The target was an ABM domain-containing protein from Pseudomonadota. The site on it comprised helical surfaces, a neighbouring strand and a little loop, and the binder was a helical miniprotein of 71 residues. All the structures and binding effects described here were predicted by computation, and none was measured.

Target sequence: MHNEITCVFSLEVQPGKFDEFKQLVAQIVPLAGAEPGTIMYEYSASHDGNTAHIVERYRDSRAIVEHVEQTFGPYAERFLSLVKVKGLVVYGNPDTGARQKLNAFAPIYLSQFDGFKRWD

Starting binder sequence: GPTNAELAIRAYAEAFAMRDSKIALEKVRKTVEILRENLDEDDKDDVSYLDLLERSMAAFEEEVAEEEAAQ

In silico complex, binder last:
Amino acid sequence: MHNEITCVFSLEVQPGKFDEFKQLVAQIVPLAGAEPGTIMYEYSASHDGNTAHIVERYRDSRAIVEHVEQTFGPYAERFLSLVKVKGLVVYGNPDTGARQKLNAFAPIYLSQFDGFKRWD
Amino acid sequence: GPTNAELAIRAYAEAFAMRDSKIALEKVRKTVEILRENLDEDDKDDVSYLDLLERSMAAFEEEVAEEEAAQ
């Protein structure tokens, strides 16, 4: 029953690009917020703007594919010109379709074995 | 012509468009080959993009191998 997947991206913001990055993210976040399968989609940054993380939570593998294809894909070239992806950790059991999207960032795939969340 | 960073970024964008792991792997492999041939070892961006693409290539190779074993 527990099909949810959490992705944590670690990013390095290109020198001098943080304001431009924030402007792009401001375009993406509302679109992600309209996705019924996207539970969490949060960007956090260091005070100097050089380091950022994204914490994402999806109801299932299909939600990941839909987010990547419908929302992120059109912005991907611009996004990746503003940041370097330093890492991706994936918590859950994404299926083949979702893995195909996530493998571009060489993720560490970790299956949950214990714990809980409280916000459903 | 395009920079190595532009080639790497384009490869990621194209991988997102692919529905087939074998096709995505072919694209990533071809881009890695080009970047290796044109690598500026003193350019931290070149080195960083090549490193990520090589690790991405390995992830796709593992996925394709698992898919073929399951068939």

In the starting model, the binder's first helix laid Ile9 and Tyr12 against target Leu80 and set Phe16 among target Val68, Phe72, Ala76, Ala104 and Phe105. The binder backbone around the end of that helix hydrogen-bonded to target Gln100 and Lys101. The third helix ran from Asp45, paired with target Lys84, to Glu63, paired with target Arg99. Each round mutated the best design so far, the parent.

The first round, A13N in the first helix, was predicted to diminish binding. Binder Ala13 had only grazed target Glu77, and the variant could not be placed reliably on the target, so there were no trustworthy new contacts to explain the loss.

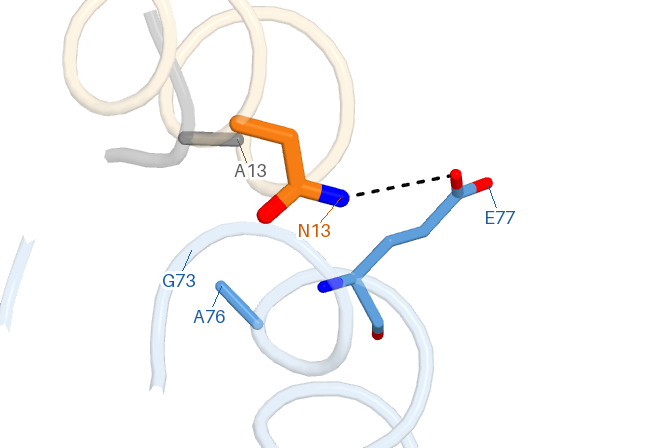
A13N near target Gly73, Ala76 and Glu77, with the old side chain in gray, the new one in orange and target residues in blue. Only one of the repeated predictions is pictured each time, with dashes for its possible hydrogen bonds; the text follows the consensus of the predictions, so the two can differ.

S21Q, in the second helix, scored below the parent. The serine had made glancing contact with target Gln100. With glutamine the binding pose was again uncertain, which left the cause open, and the starting design remained the parent.

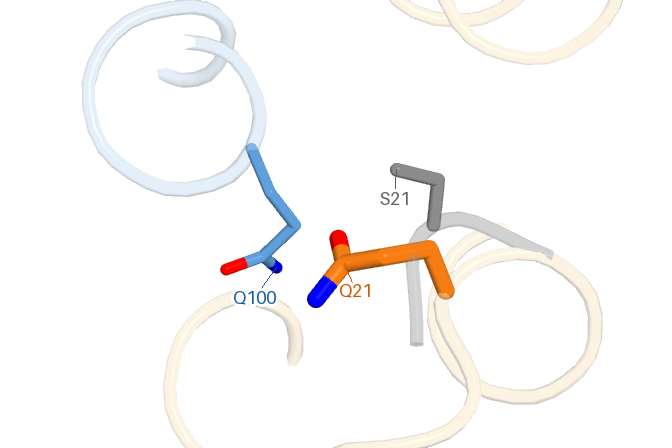
S21Q beside target Gln100, with the variant laid onto the parent's pose.

With S48F, in the third helix, predicted binding was much stronger. Serine had scarcely reached target Lys84 on the strand, whereas phenylalanine packed against it. A lysine offers a stretch of hydrocarbon beneath its charged tip, and covering that with a ring probably made use of a nearly idle position. The variant became the parent.

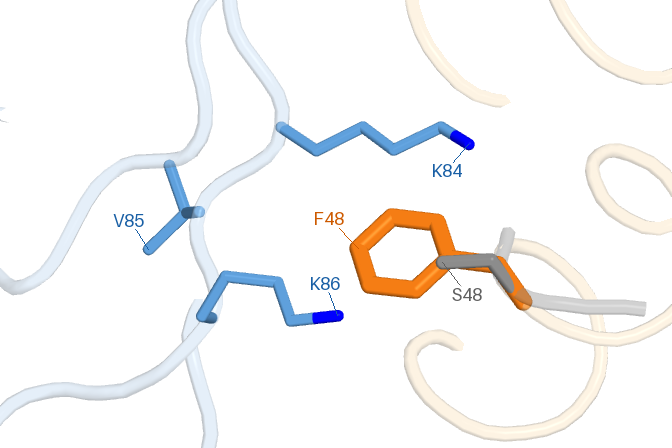
S48F with target Lys84, Val85 and Lys86.

F16W made the design less likely to bind, by the model, and was dropped. Tryptophan kept the contacts with target Val68, Phe72, Ala76 and Phe105, gave up Ala104, reached Leu80 and Lys101, and added a hydrogen bond to the Lys101 backbone. The extra contacts did not pay, perhaps because the indole was too bulky to sit comfortably in this hydrophobic patch.

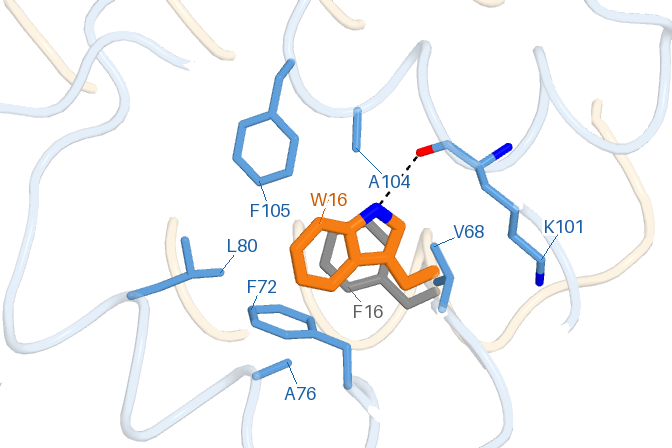
F16W among target Val68, Phe72, Ala76, Leu80, Lys101 and Phe105.

Predicted affinity decreased with F60T, in the third helix. The phenyl ring had lain across target Gln100, Asn103 and Ala104, while threonine only brushed Asn103. New contacts elsewhere, including hydrogen bonds from binder Tyr12 to the target Ala104 backbone and from binder Glu63 to target Thr96, apparently could not make up for the lost packing.

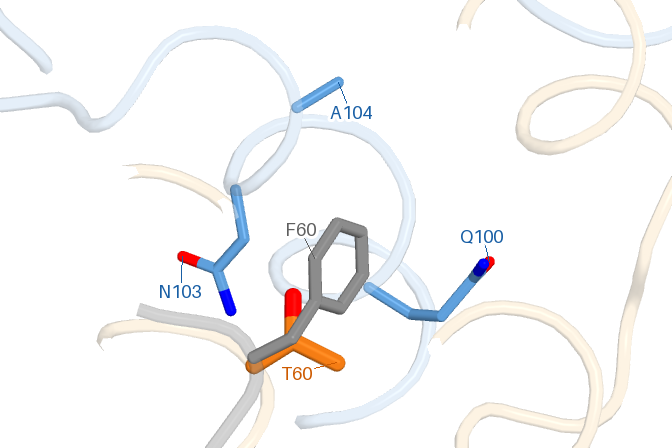
F60T facing target Gln100, Asn103 and Ala104.

The next round, F60Y, was predicted to boost binding. Tyrosine preserved the ring's packing on target Gln100, Asn103 and Ala104 and added hydrogen bonds to the backbone of Gln100 and Ala104. Taken with the threonine result, this suggested that a hydroxyl was useful here when a ring carried it within reach and kept the surface covered. The mutation was carried forward.

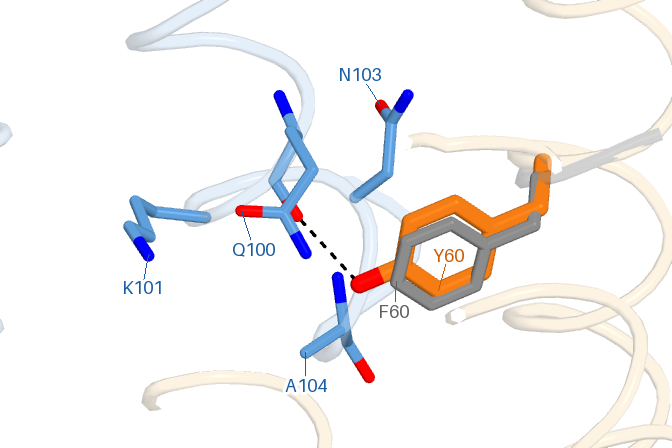
F60Y with target Gln100, Lys101, Asn103 and Ala104.

E63L, further along the third helix, left predicted binding about the same. Glutamate had packed against target Arg99 and formed a salt bridge with it; leucine lost the charge pairing but lay against target Thr96, Arg99 and Gln100. Elsewhere, binder Arg10 paired with target Glu77 as binder Ala13 lost its packing there, and target Asn103 gained hydrogen bonds. Gains and losses may have cancelled, and the parent kept its glutamate.

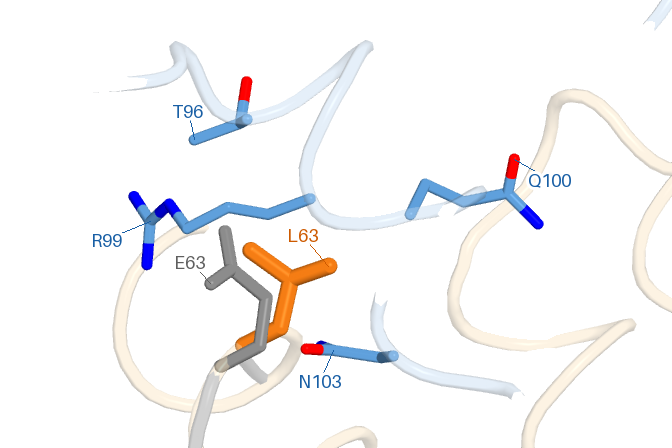
E63L beside target Thr96, Arg99, Gln100 and Asn103.

F16L increased predicted affinity and entered the parent. Like phenylalanine, leucine touched target Val68, Phe72 and Phe105 and hydrogen-bonded through its backbone to Lys101, but it traded packing on Ala76 and Ala104 for packing on Lys101. Binder Tyr49 also settled against target Lys84. With leucine ahead of phenylalanine and tryptophan behind, the patch seemed to prefer a compact hydrophobic side chain.

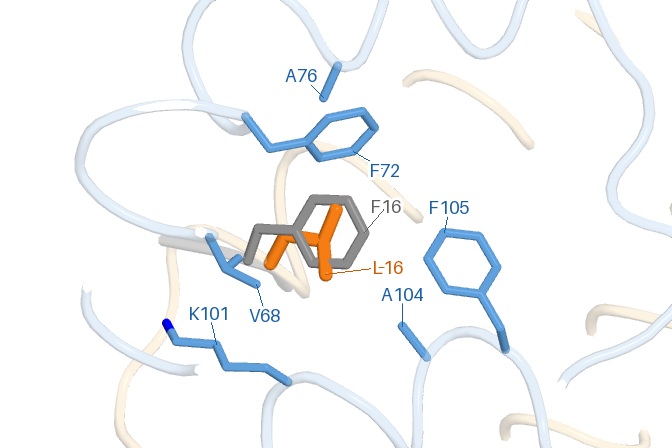
F16L among target Val68, Phe72, Ala76, Lys101, Ala104 and Phe105.

R55Y, in the third helix, scored far below the parent. Tyrosine packed on target Ala106, which arginine had only skimmed, and the first helix gained contacts with target Ala76 and Glu77. However, the backbone of binder Ala15 and Met18 lost its hydrogen bonds to target Gln100, and binder Leu16 no longer packed on target Lys101. The damage may therefore have come from a shift of the binder that loosened this distant anchor.

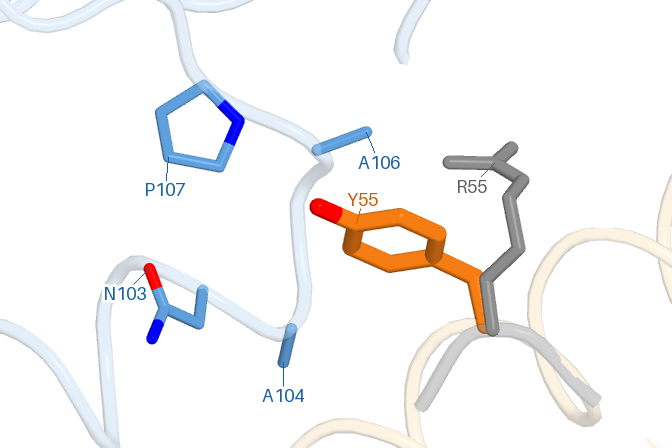
R55Y near target Asn103, Ala104, Ala106 and Pro107, with the parent binder laid onto the new pose.

The double mutant Y12I/E63L was more likely to bind, by the model, and became the parent. Binder Tyr12 had been resting on target Ala104 and Phe105, and isoleucine instead lay between the nonpolar side chains of Leu80 and Phe105. Binder Leu63 again exchanged a salt bridge for packing along target Thr96, Arg99 and Gln100. Among other adjustments, binder Phe48 reached target Lys86 and binder Arg55 packed on target Ala106. Since E63L alone had been neutral, Y12I was a plausible contributor, but it was never tested alone and the parent had changed in between, so the gain belonged to the pair.

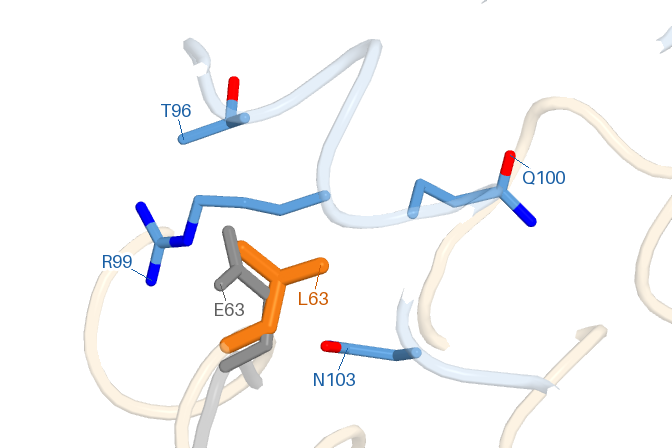
E63L, one mutation of the pair, with target Thr96, Arg99, Gln100 and Asn103.

A13K/L52R scored level with the parent and was not kept. Binder Lys13 added a salt bridge to target Glu77, where alanine had simply packed. In the third helix, Arg52 replaced a marginally engaged leucine and hydrogen-bonded to the backbone of target Lys86 and Phe105. Binder Arg55 and Ser56, though, lost their hold on target Ala106 and Ala104, respectively. Those losses, and the cost of stripping water from charged groups, may have offset the new bonds.

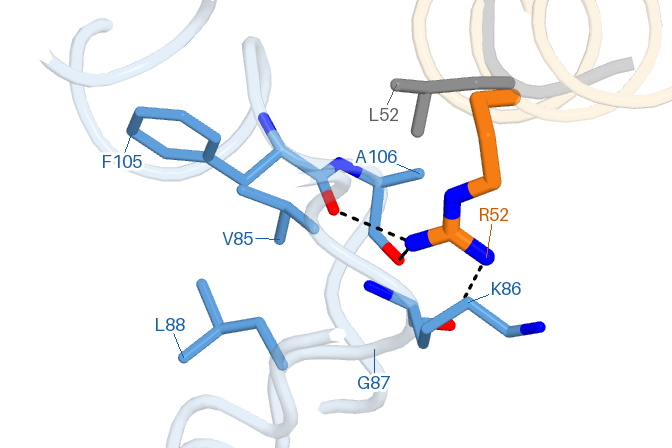
L52R, one mutation of the pair, near target Val85, Lys86, Phe105 and Ala106.

Predicted affinity was essentially unchanged by A15S, in the first helix. Both residues hydrogen-bonded to target Gln100 through the binder backbone, so the added hydroxyl seemed to contribute little. Binder Ser56 lost its contacts with target Ala104 without evident penalty.

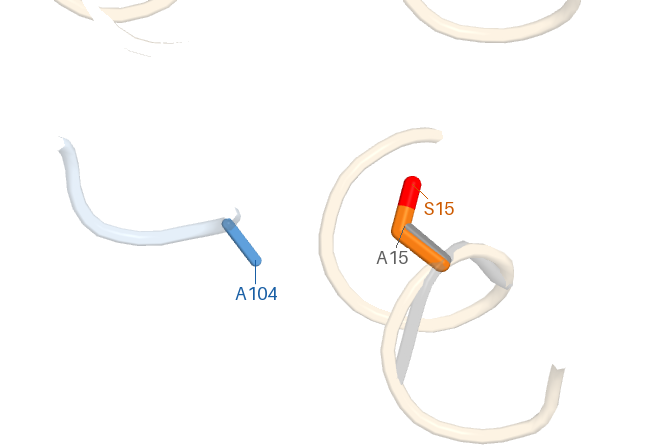
A15S next to target Ala104.

With L16K, predicted binding was weaker. Lysine retained leucine's packing on target Val68, Phe72, Ala104 and Phe105 and added a hydrogen bond to the Lys101 backbone, although it no longer packed on that residue and binder Ala13 came away from target Glu77. The likely cost was holding a charge in nonpolar surroundings, and leucine stayed.

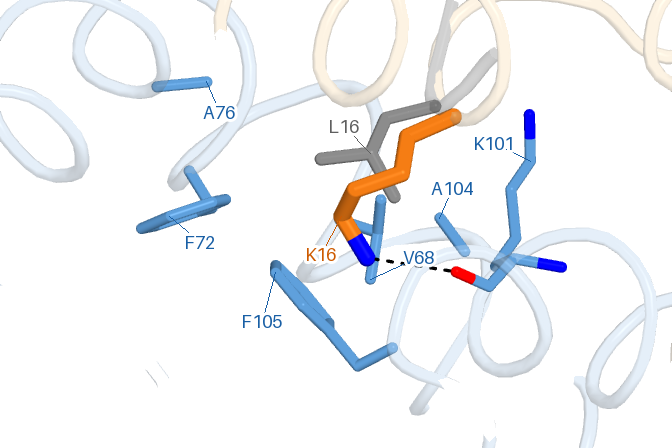
L16K among target Val68, Phe72, Lys101, Ala104 and Phe105.

M18Q, in the loop after the first helix, made no appreciable difference to predicted binding. Glutamine formed the same hydrogen bonds to target Gln100 and Lys101 as methionine had. These came from the binder's main chain, which probably explained the tolerance.

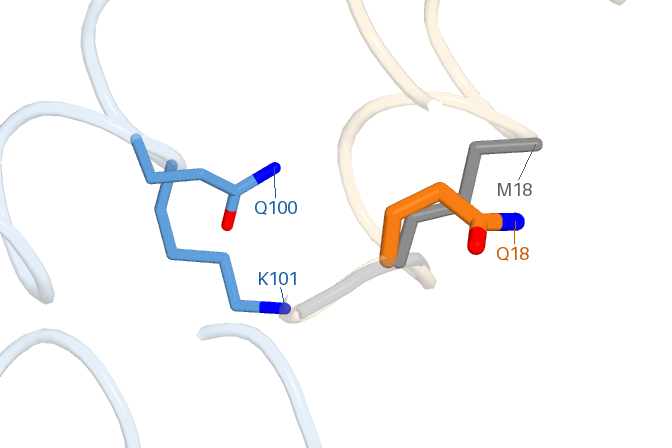
M18Q beside target Gln100 and Lys101.

L16I/R19N was about as likely to bind as the parent, by the model. Isoleucine held on to target Val68, Phe72 and Phe105 but stopped packing on Lys101 and Ala104. In the binder loop, asparagine gave up arginine's salt bridge to target Glu69 and made only faint contacts, while binder Tyr49 regained target Lys84. The salt bridge thus looked dispensable in this combination, though the two effects could not be separated. Neither mutation was adopted.

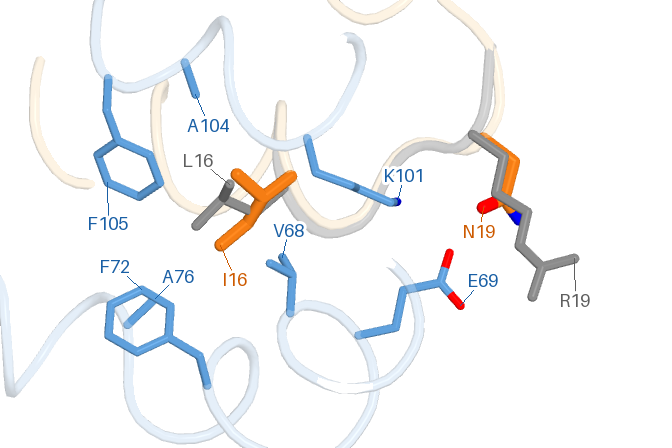
L16I/R19N with target Val68, Glu69, Phe72, Lys101 and Phe105.

R55W scored about the same as the parent. Arginine had been packing on target Ala106 and tryptophan hardly met it, which suggested that this contact was worth little.

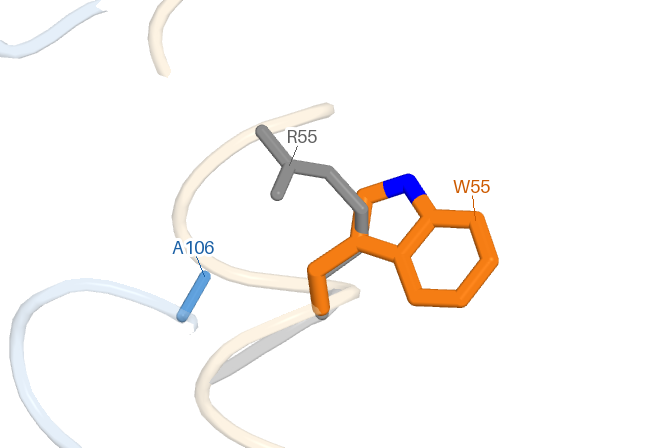
R55W near target Ala106.

In the round that tested R55F, predicted affinity held steady. Phenylalanine, like tryptophan, reduced the packing on target Ala106 to a light touch. Aromatic bulk alone therefore could not explain the large drop with tyrosine, which may have depended on its hydroxyl or on the earlier parent. Arginine was retained.

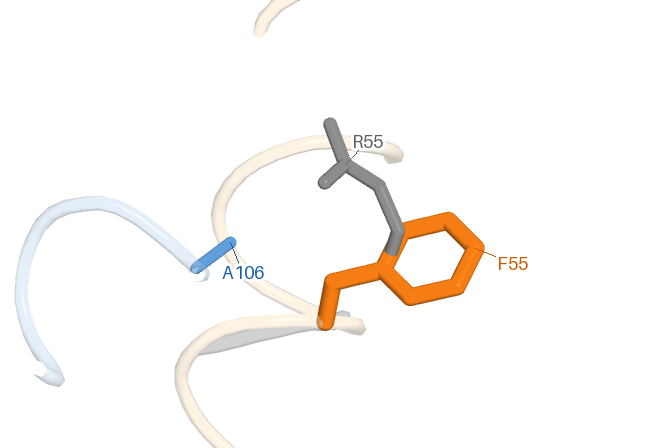
R55F near target Ala106.

L52V was predicted neither to boost nor to diminish binding. Leucine had been at the fringe of target Val85, Phe105 and Ala106, and valine remained loosely near Val85 and Ala106, so there was probably little to lose. Binder Ser56 again let go of target Ala104, and the parent stood.

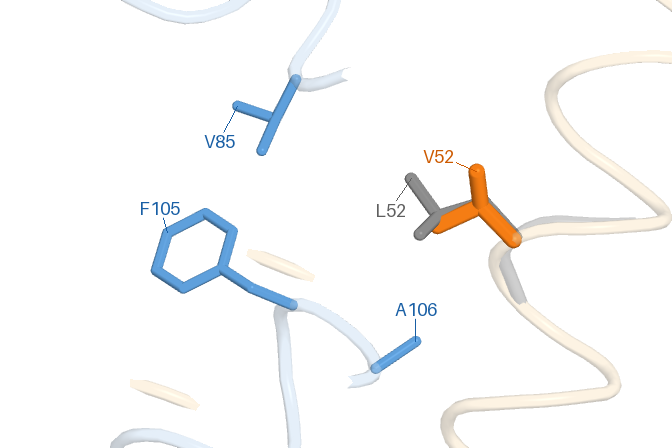
L52V with target Val85, Phe105 and Ala106.

F48E gave predicted binding comparable to the parent's and was not taken up. Where phenylalanine had packed against target Lys84 and Lys86, glutamate formed salt bridges with both. Binder Tyr49 also gained packing on target Lys84, and binder Ser56 lost it on target Ala104. It appeared that the lysines could be engaged through either their hydrocarbon stems or their charges, and that the original serine had offered neither option.

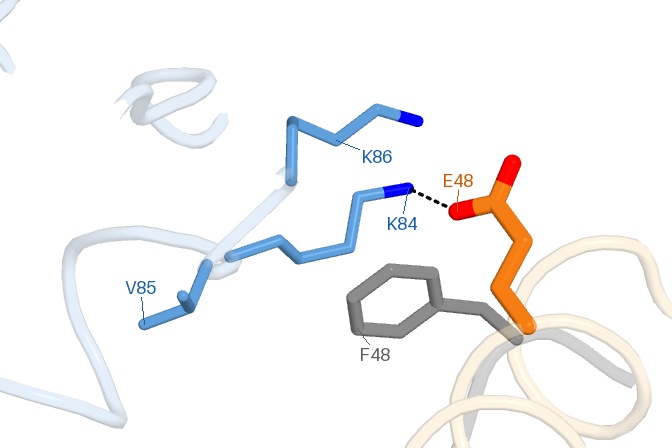
F48E facing target Lys84, Val85 and Lys86.

The best design overall was the parent established in the tenth round. It carried Y12I/F16L/S48F/F60Y/E63L, scored far above the starting design and had a confidently predicted interface.

Its sequence: GPTNAELAIRAIAEALAMRDSKIALEKVRKTVEILRENLDEDDKDDVFYLDLLERSMAAYEELVAEEEAAQ

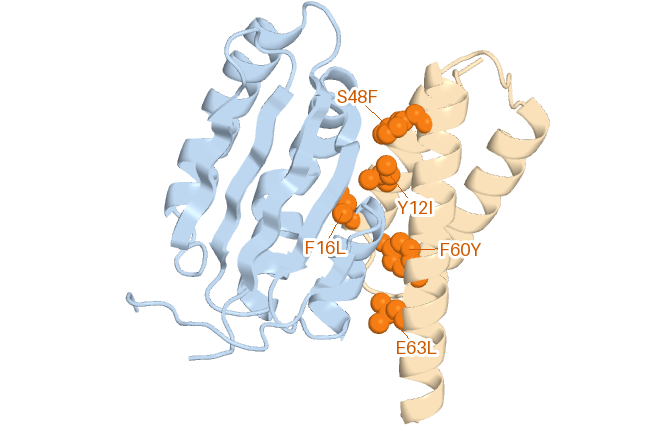
The whole final complex, with the target in pale blue, the binder in pale orange and the side chains that differ from the start as orange spheres.

Taken together, the predictions favored compact aliphatic side chains on the binder's first helix. Leucine at position 16 suited target Val68, Phe72 and Phe105, with isoleucine tolerated in a double mutant, while isoleucines at 9 and 12 covered target Leu80. On the third helix they favored phenylalanine or glutamate at 48, to engage target Lys84 and Lys86, and tyrosine at 60, to cover target Gln100, Asn103 and Ala104 while bonding to the backbone there. Leucine at 63, against target Thr96, Arg99 and Gln100, was favored only together with isoleucine at 12.

The backbone hydrogen bonds from binder positions 15, 16 and 18 to target Gln100 and Lys101 looked worth preserving, whereas the side chains at 15, 18 and 52 had some latitude. The predictions argued against tryptophan or lysine at binder position 16, threonine at 60 and, for less clear reasons, asparagine at 13, glutamine at 21 and tyrosine at 55.